The target is a Roadblock/LAMTOR2 domain-containing protein from Nitrosotalea.

Target sequence: MNTTKTVKFDQICKSMLNIDRNVRSVAIMDRNGRLIHSETHRGFTQPSFDKWNNVHYMECTFDISLGAKFDDLYGPIRYHHSGHDDFMMFSFPYHKNIIIVTSTKKVSPIAFATKISKFINGVTV

Starting binder, a 78-residue minibinder: DDREEFKDQLLRLLDMVEEEFKERKPETEEEKELSKRFKRLKEKVDNVMDKGDDVSISTFVTLWHGLRDVFVIFMRLR

Folding the sequences together gives this model.
């Protein structure tokens, strides 16, 4: 109804955990590298310290900012992806924020990123 | 303006690495050498913050990766 109301970031993260059974976690960063909110599916635990995750998420934020420097050449960056043996990492610019989604390795990266992007673009903030 | 996002991100990483050294004082020779490496990186970051718009993007990338490397190495030492 009212599309100008701010949706709480915790609600966004919790909703995104349910987009696909392979979603492990969702985190929202601001463009300055600050973690605003994160949720992890209860079937998964983080394999390292919170400090490790923070630095990794900050690097994802930095990579999105680097990619954006090429917008005039390639068009706006839509997402950044890294594939790992034990999980997948996806970063999506969204307004003044960056949404970071991790998943199991059982996803097709392009199809999964497309599914996440469609959900993100449909969320009213 | 273009550089402010990179500056903010670099400062946040600097703060995180500095907090780690404050939380766990360097004791071994490897840790002390890493602390010296961090101190030199911090000086370079401070210089970048003073120069403003004159700093190249590659300099931010180099400093970011340097700080990240120090963090990773320090977390693995023990």
């Amino acid at each position: 109804m009212n599309t100008t109301k701010t949706v709480k970031f915790d609600q966004i993260c919790k909703s995104m955990l349910n987009i696909d059974r392979n979603v492990r976690s969702v985190a929202i960063m601001d463009r300055n590298g600050r973690l605003i909110h994160s949720e992890t599916h209860r079937g998964f635990t983080q394999p390292s310290f919170d400090k490790w995750n923070n630095v990794h998420y900050m690097e994802c934020t930095f990579d999105i900012s680097l990619g954006a420097k090429f917008d005039d050449l390639y068009g706006p960056i839509r997402y950044h992806h890294s594939g790992h043996d034990d999980f997948m990492m996806f970063s999506f610019p969204y307004h003044k924020n960056i949404i970071i989604v991790t998943s199991t390795k059982k996803v097709s990266p392009i199809a999964f990123a497309t599914k996440i992007s469609k959900f993100i673009n449909g969320v009213t903030v | 303006d273009d550089r402010e996002e990179f500056k903010d991100q670099l400062l946040r990483l600097l703060d995180m690495v500095e907090e780690e050294f404050k939380e766990r004082k360097p004791e071994t020779e490897e840790e002390k050498e890493l602390s010296k490496r961090f101190k030199r990186l911090k000086e370079k970051v401070d210089n970048v913050m003073d120069k403003g718009d004159d700093v190249s993007i590659s300099t931010f990338v180099t400093l970011w990766h340097g700080l990240r490397d120090v963090f990773v190495i320090f977390m693995r030492l023990r």

The site combines a helical stretch of the target, from Asp50 to Lys69, with a loop from Arg31 to Arg34. The binder faces it mainly with helices 1 and 3. Every structure here, and every gain, loss or tie, is computed rather than measured. Each round mutates the parent sequence, meaning the best design so far.

## Round 1: Positions 9 and 76

The binder's Gln9, in helix 1, hydrogen-bonds to the target's Ser65 and Arg31 backbone and touches Asn32 and Phe62. Its Arg76, in helix 3, rests on Trp52. Do Q9Y and R76Y together improve predicted binding?

Result: No, it declines sharply, and the parent stays. The variant cannot be placed on the target with confidence. A bulky ring may not fit at position 9, but neither mutation can be blamed individually.

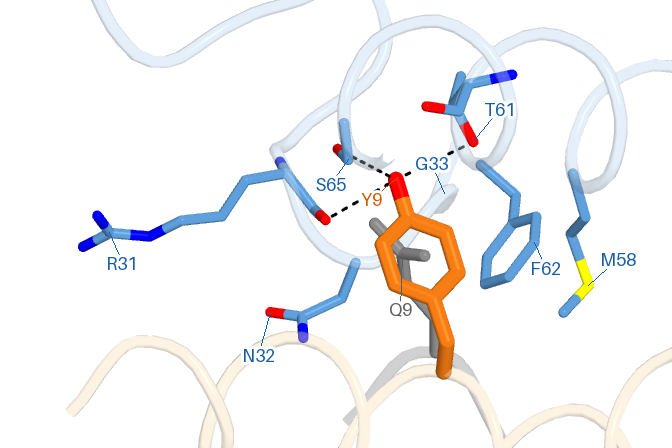
Q9Y near target Arg31, Asn32, Phe62 and Ser65, with the old side chain gray, the new one orange and target residues blue. These views use one predicted model apiece and draw its polar contacts as dashes; the description keeps to bonds found in a majority of the models.

## Round 2: Position 16

The binder's Met16, in helix 1, lies against the target's Asn54, Val55 and Met58. Should we expect M16Y to boost binding?

Result: Yes, a boost is predicted, and M16Y joins the parent sequence. Tyrosine keeps those contacts and adds a hydrogen bond to Asn54, although binder Leu13 loses touch with Met58. A ring with a polar tip probably suits this partly greasy, partly polar patch.

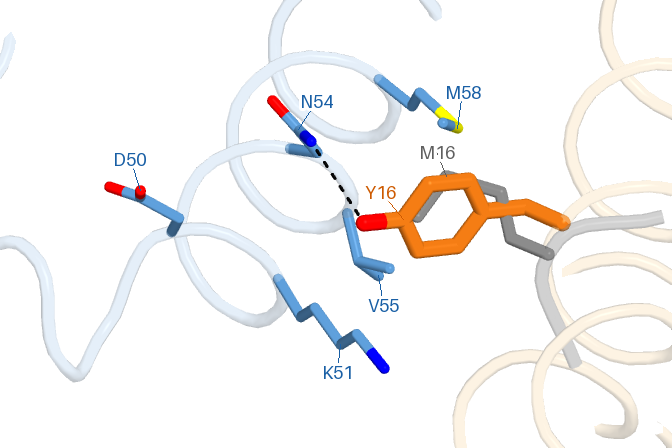
M16Y beside target Asn54, Val55 and Met58.

## Round 3: Position 8

Asp8, in the binder's helix 1, touches Asn32 in the target's loop. Does D8N weaken the modelled interaction?

Result: No, it tightens in the model, and D8N is kept. Asn8 adds a hydrogen bond to Asn32, plausibly because an amide can donate as well as accept one. Elsewhere, binder Leu13 regains Met58 while Phe6 loses Lys69.

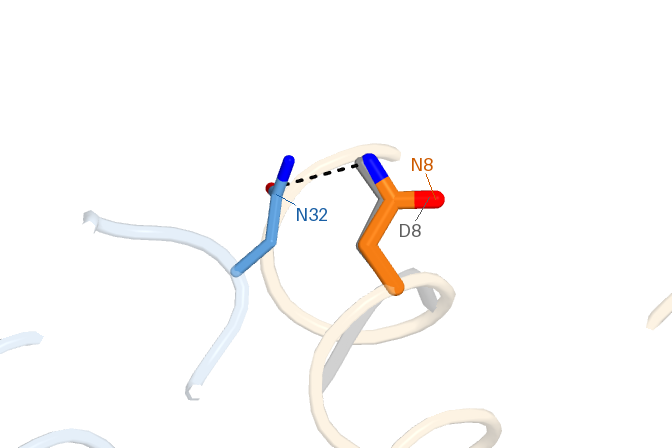
D8N beside target Asn32.

## Round 4: Position 9

The binder's Gln9 bridges the target's loop and helix, hydrogen-bonding to the Arg31 backbone and Ser65. Does Q9R bind better than the parent in the prediction?

Result: No, predicted binding falls steeply. Arginine keeps those hydrogen bonds and also presses against Arg31 and Thr61, but binder Glu5 loses its bond to Ser65 and Leu13 loses Met58. A longer, positive side chain beside the target's Arg31 may unsettle its neighbours.

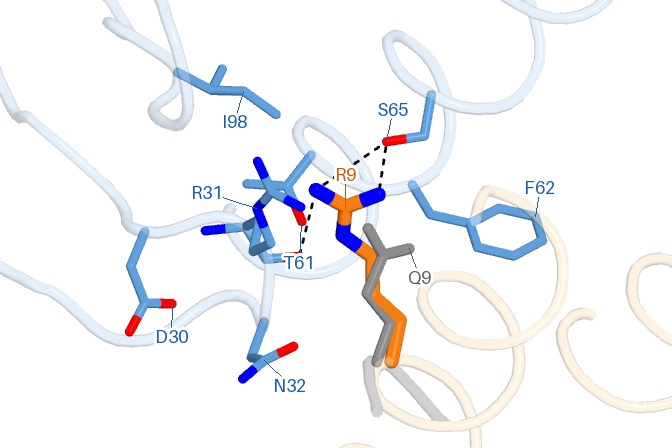
Q9R among target Arg31, Asn32, Thr61, Phe62 and Ser65.

## Round 5: Position 68

Arg68, in the binder's helix 3, forms a salt bridge with the target's Glu59. Is R68Y likely to boost binding?

Result: No, expect a decline. Tyrosine hydrogen-bonds to Glu59 and reaches Val55, but the charge pairing is gone. Despite some gains elsewhere, binder Leu13 loses Val55 and Met58, and Val61 loses Leu66. A neutral ring seems a poor substitute for the salt bridge.

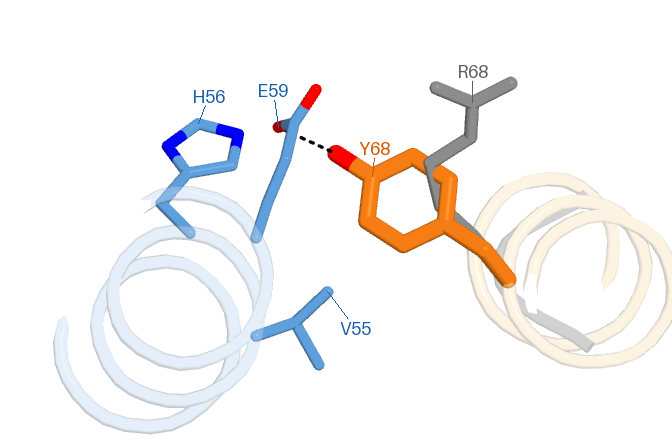
R68Y near target Val55 and Glu59.

## Round 6: Positions 71 and 76

In the binder's helix 3, Phe71 nestles against the target's Lys51, Trp52 and Val55, while Arg76 now only grazes Trp52. Do F71L and R76E together weaken the modelled interaction?

Result: Yes, the model has it weakening. Glu76 rests on Trp52, but Leu71 retains only Val55, and binder Leu13 and Tyr16 both lose that valine. Shrinking the ring is a plausible cause, though the pair leaves this unproven.

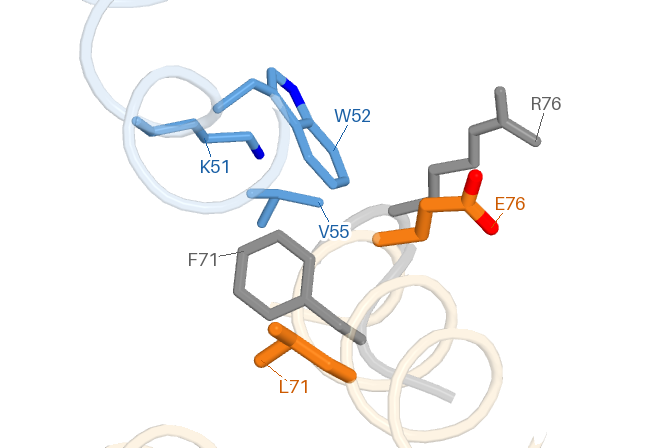
F71L and R76E with target Lys51, Trp52 and Val55.

## Round 7: Positions 3 and 64

The binder's Arg3, in a loop, has no steady target contact. Its Trp64, in helix 3, sits against the target's Met58, Glu59 and Phe62. Do R3K and W64F together improve predicted binding?

Result: Yes, it improves, and both enter the parent sequence. Lys3 also makes no lasting contact, and Phe64 keeps the same partners. Binder Phe6 regains Lys69, while Arg12 leaves Arg34. The smaller ring may fit more comfortably, but the contacts do not clearly explain the gain or assign the credit.

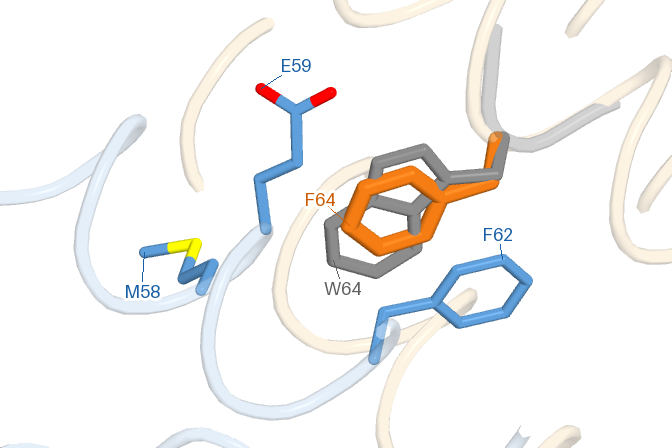
W64F against target Met58, Glu59 and Phe62.

## Round 8: Position 12

Arg12, in the binder's helix 1, leans on the target's Gly33 and Met58. Should we expect a boost in binding from R12N?

Result: No, expect essentially no change, so Arg12 stays. Asparagine trades those contacts for a hydrogen bond to the Asn32 backbone, and binder Phe71 loses Trp52. The gain and losses may roughly cancel.

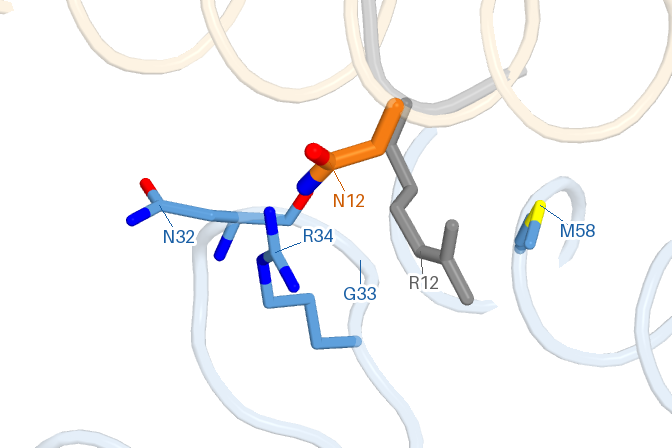
R12N near target Asn32, Gly33 and Met58.

## Round 9: Position 9

Besides hydrogen-bonding to the target's Arg31 backbone and Ser65, binder Gln9 now touches Asn32, Thr61 and Phe62. Does Q9I weaken the computed interaction?

Result: Yes, it is predicted to weaken. Isoleucine keeps the packing, but its side chain cannot hydrogen-bond, and binder Arg12's new contacts with the target's loop do not compensate. Taken with Q9R, this suggests that the position needs polar bonding from a neutral side chain of modest size.

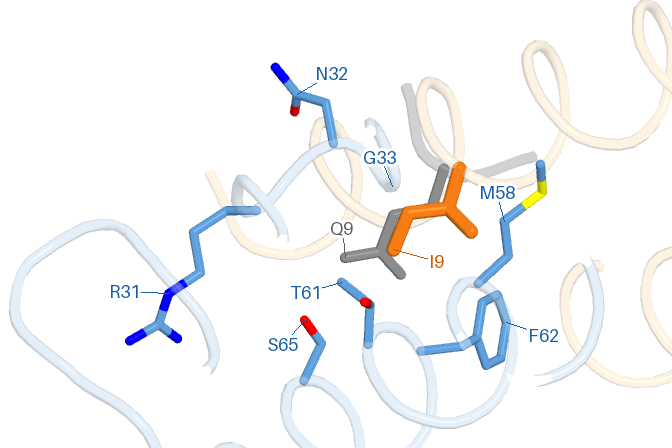
Q9I among target Arg31, Asn32, Thr61, Phe62 and Ser65.

## Round 10: Positions 2 and 5

The binder's loop residue Asp2 only brushes the target's Lys69. Its Glu5, in helix 1, lies along Arg31 and hydrogen-bonds to Ser65. Do D2P and E5D together improve on the parent's predicted binding?

Result: No, it declines. Pro2 remains marginal, while Asp5 forms a salt bridge with Arg31 but loses Ser65, and binder Phe71 loses Trp52. Aspartate may be too short to serve both partners, although proline could also contribute.

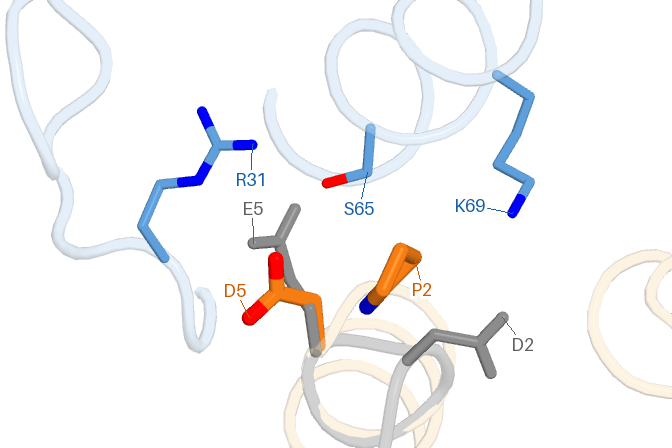
D2P and E5D near target Arg31, Ser65 and Lys69.

## Round 11: Position 23

Glu23, in the binder's helix 1, makes a salt bridge with the target's Lys51. Is a boost in binding likely with E23V?

Result: No, predicted binding holds level, and Glu23 stays. Valine has no steady target contact, and binder Phe71 loses Trp52. The salt bridge may be dispensable because binder Glu20 also pairs with Lys51.

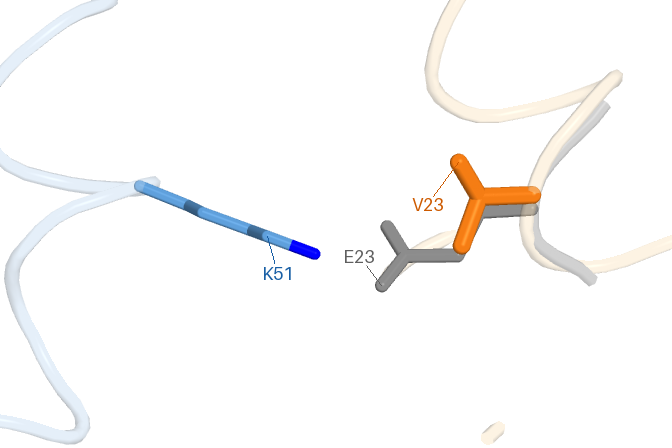
E23V near target Lys51.

## Round 12: Position 60

Phe60, in the binder's helix 3, makes only glancing contact with the target's Phe62. Does F60Y weaken the modelled interaction?

Result: No, the modelled interaction is essentially unaffected, and the parent stays. Tyrosine is just as peripheral, and its hydroxyl apparently finds no target partner.

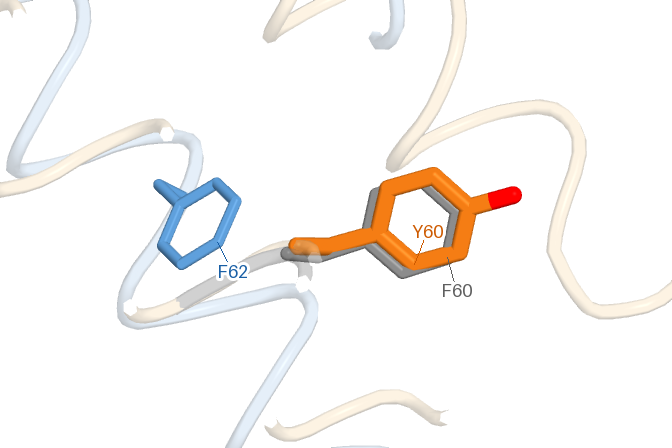
F60Y near target Phe62.

## Round 13: Position 6

Phe6, in the binder's helix 1, covers the target's Phe62, Ser65, Leu66 and Lys69. Does F6L bind better than the parent in the prediction?

Result: No, predicted binding is on a par, so Phe6 stays. Leucine gives up Ser65 and Lys69 but holds Phe62 and Leu66, suggesting that the hydrophobic contacts matter most here.

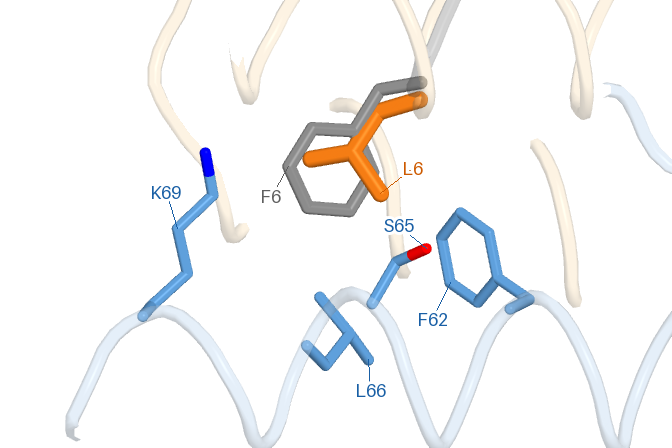
F6L with target Phe62, Ser65, Leu66 and Lys69.

## Round 14: Position 13

Leu13, in the binder's helix 1, is tucked against the target's Val55 and Met58. Should we expect L13E to boost binding?

Result: No, expect a large decline. No reliable bound arrangement emerges, so new contacts cannot be read. Burying a carboxylate against nonpolar side chains probably costs too much.

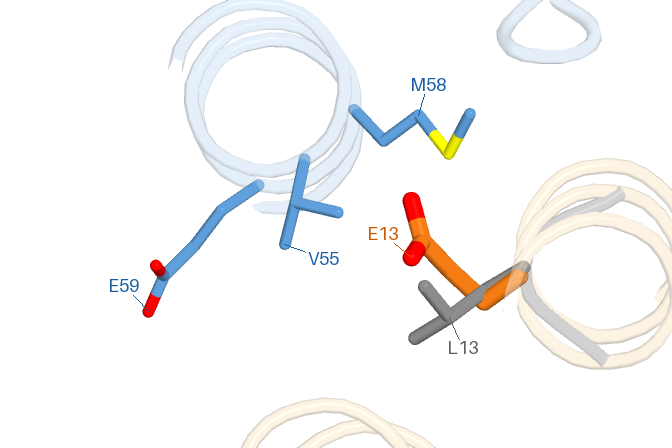
L13E, overlaid on the parent's pose, near target Val55, Met58 and Glu59.

## Round 15: Positions 5 and 9

Binder Glu5 and Gln9 each hydrogen-bond to the target's Ser65 and engage Arg31. Do E5D and Q9I together weaken the computed interaction?

Result: Yes, it is predicted to weaken greatly. Asp5 only skims Arg31, Asn32 and Ser65, while Ile9 packs without hydrogen bonds. The drop exceeds that of Q9I alone, so E5D appears to add harm, perhaps because neither position now holds Ser65.

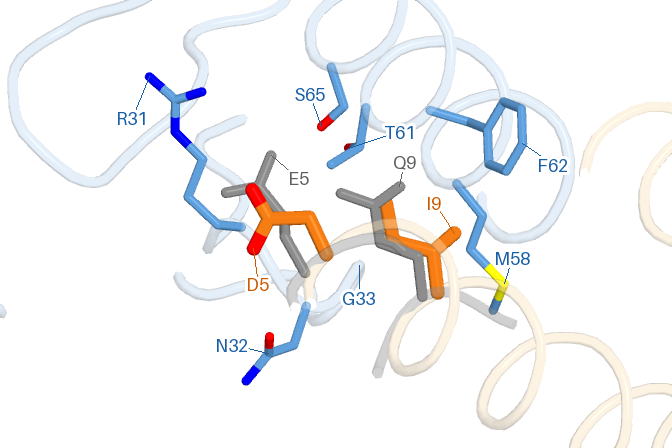
E5D and Q9I near target Arg31, Asn32, Phe62 and Ser65.

## Round 16: Position 64

The binder's Phe64 rests against the target's Met58, Glu59 and Phe62. Does F64D improve predicted binding?

Result: No, it falls sharply. Aspartate loses the ring's packing and puts a negative charge near Glu59, a likely double penalty. Binder Phe60 picks up Phe62 and Leu66, but Phe6 loses Phe62 and Asn8 loses Asn32.

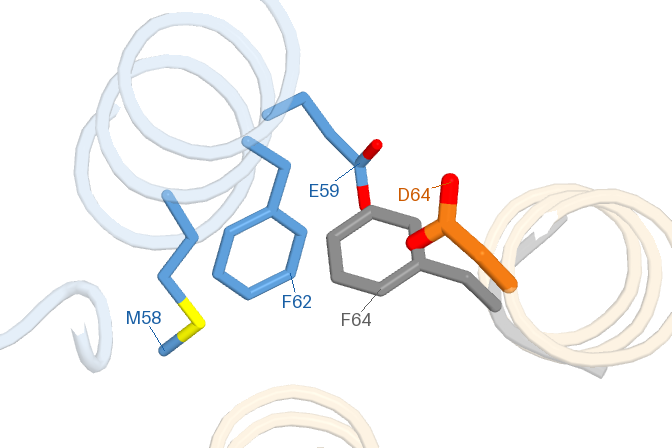
F64D near target Met58, Glu59 and Phe62.

## What the predictions favor

The best design is the one from round 7, carrying R3K, D8N, M16Y and W64F. It is predicted to bind far better than the start, with a confidently modelled interface.

Final sequence: DDKEEFKNQLLRLLDYVEEEFKERKPETEEEKELSKRFKRLKEKVDNVMDKGDDVSISTFVTLFHGLRDVFVIFMRLR

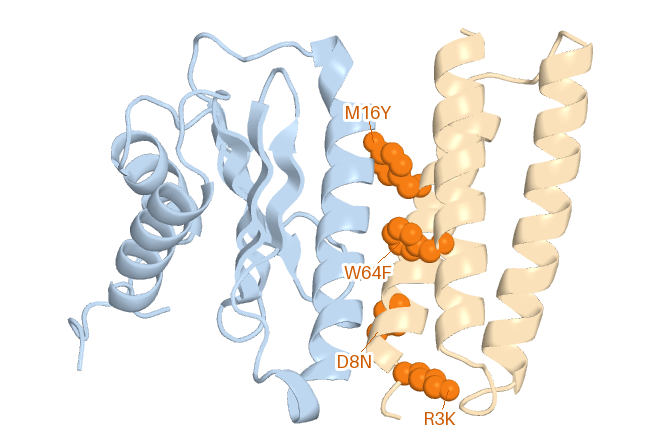
The final complex, with the target pale blue, the binder pale orange and side chains that differ from the start as orange spheres.

The predictions favor a hydrophobic centre, with binder Leu13 and Phe64 covering the target's Val55, Met58 and Phe62. Position 6 accepts phenylalanine or leucine, and a ring at 71 seems useful beside Trp52.

Around that centre, they favor well-matched polar partners: binder Tyr16 for the target's Asn54, Asn8 for Asn32, Arg68 for Glu59, and Gln9 with Glu5 for Arg31 and Ser65. Binder positions 12, 23 and 60 tolerate the replacements tried.

The changes to avoid are acids at binder positions 13 and 64, tyrosine in place of Arg68, replacing Gln9 with something longer and charged or purely nonpolar, and probably shortening Glu5.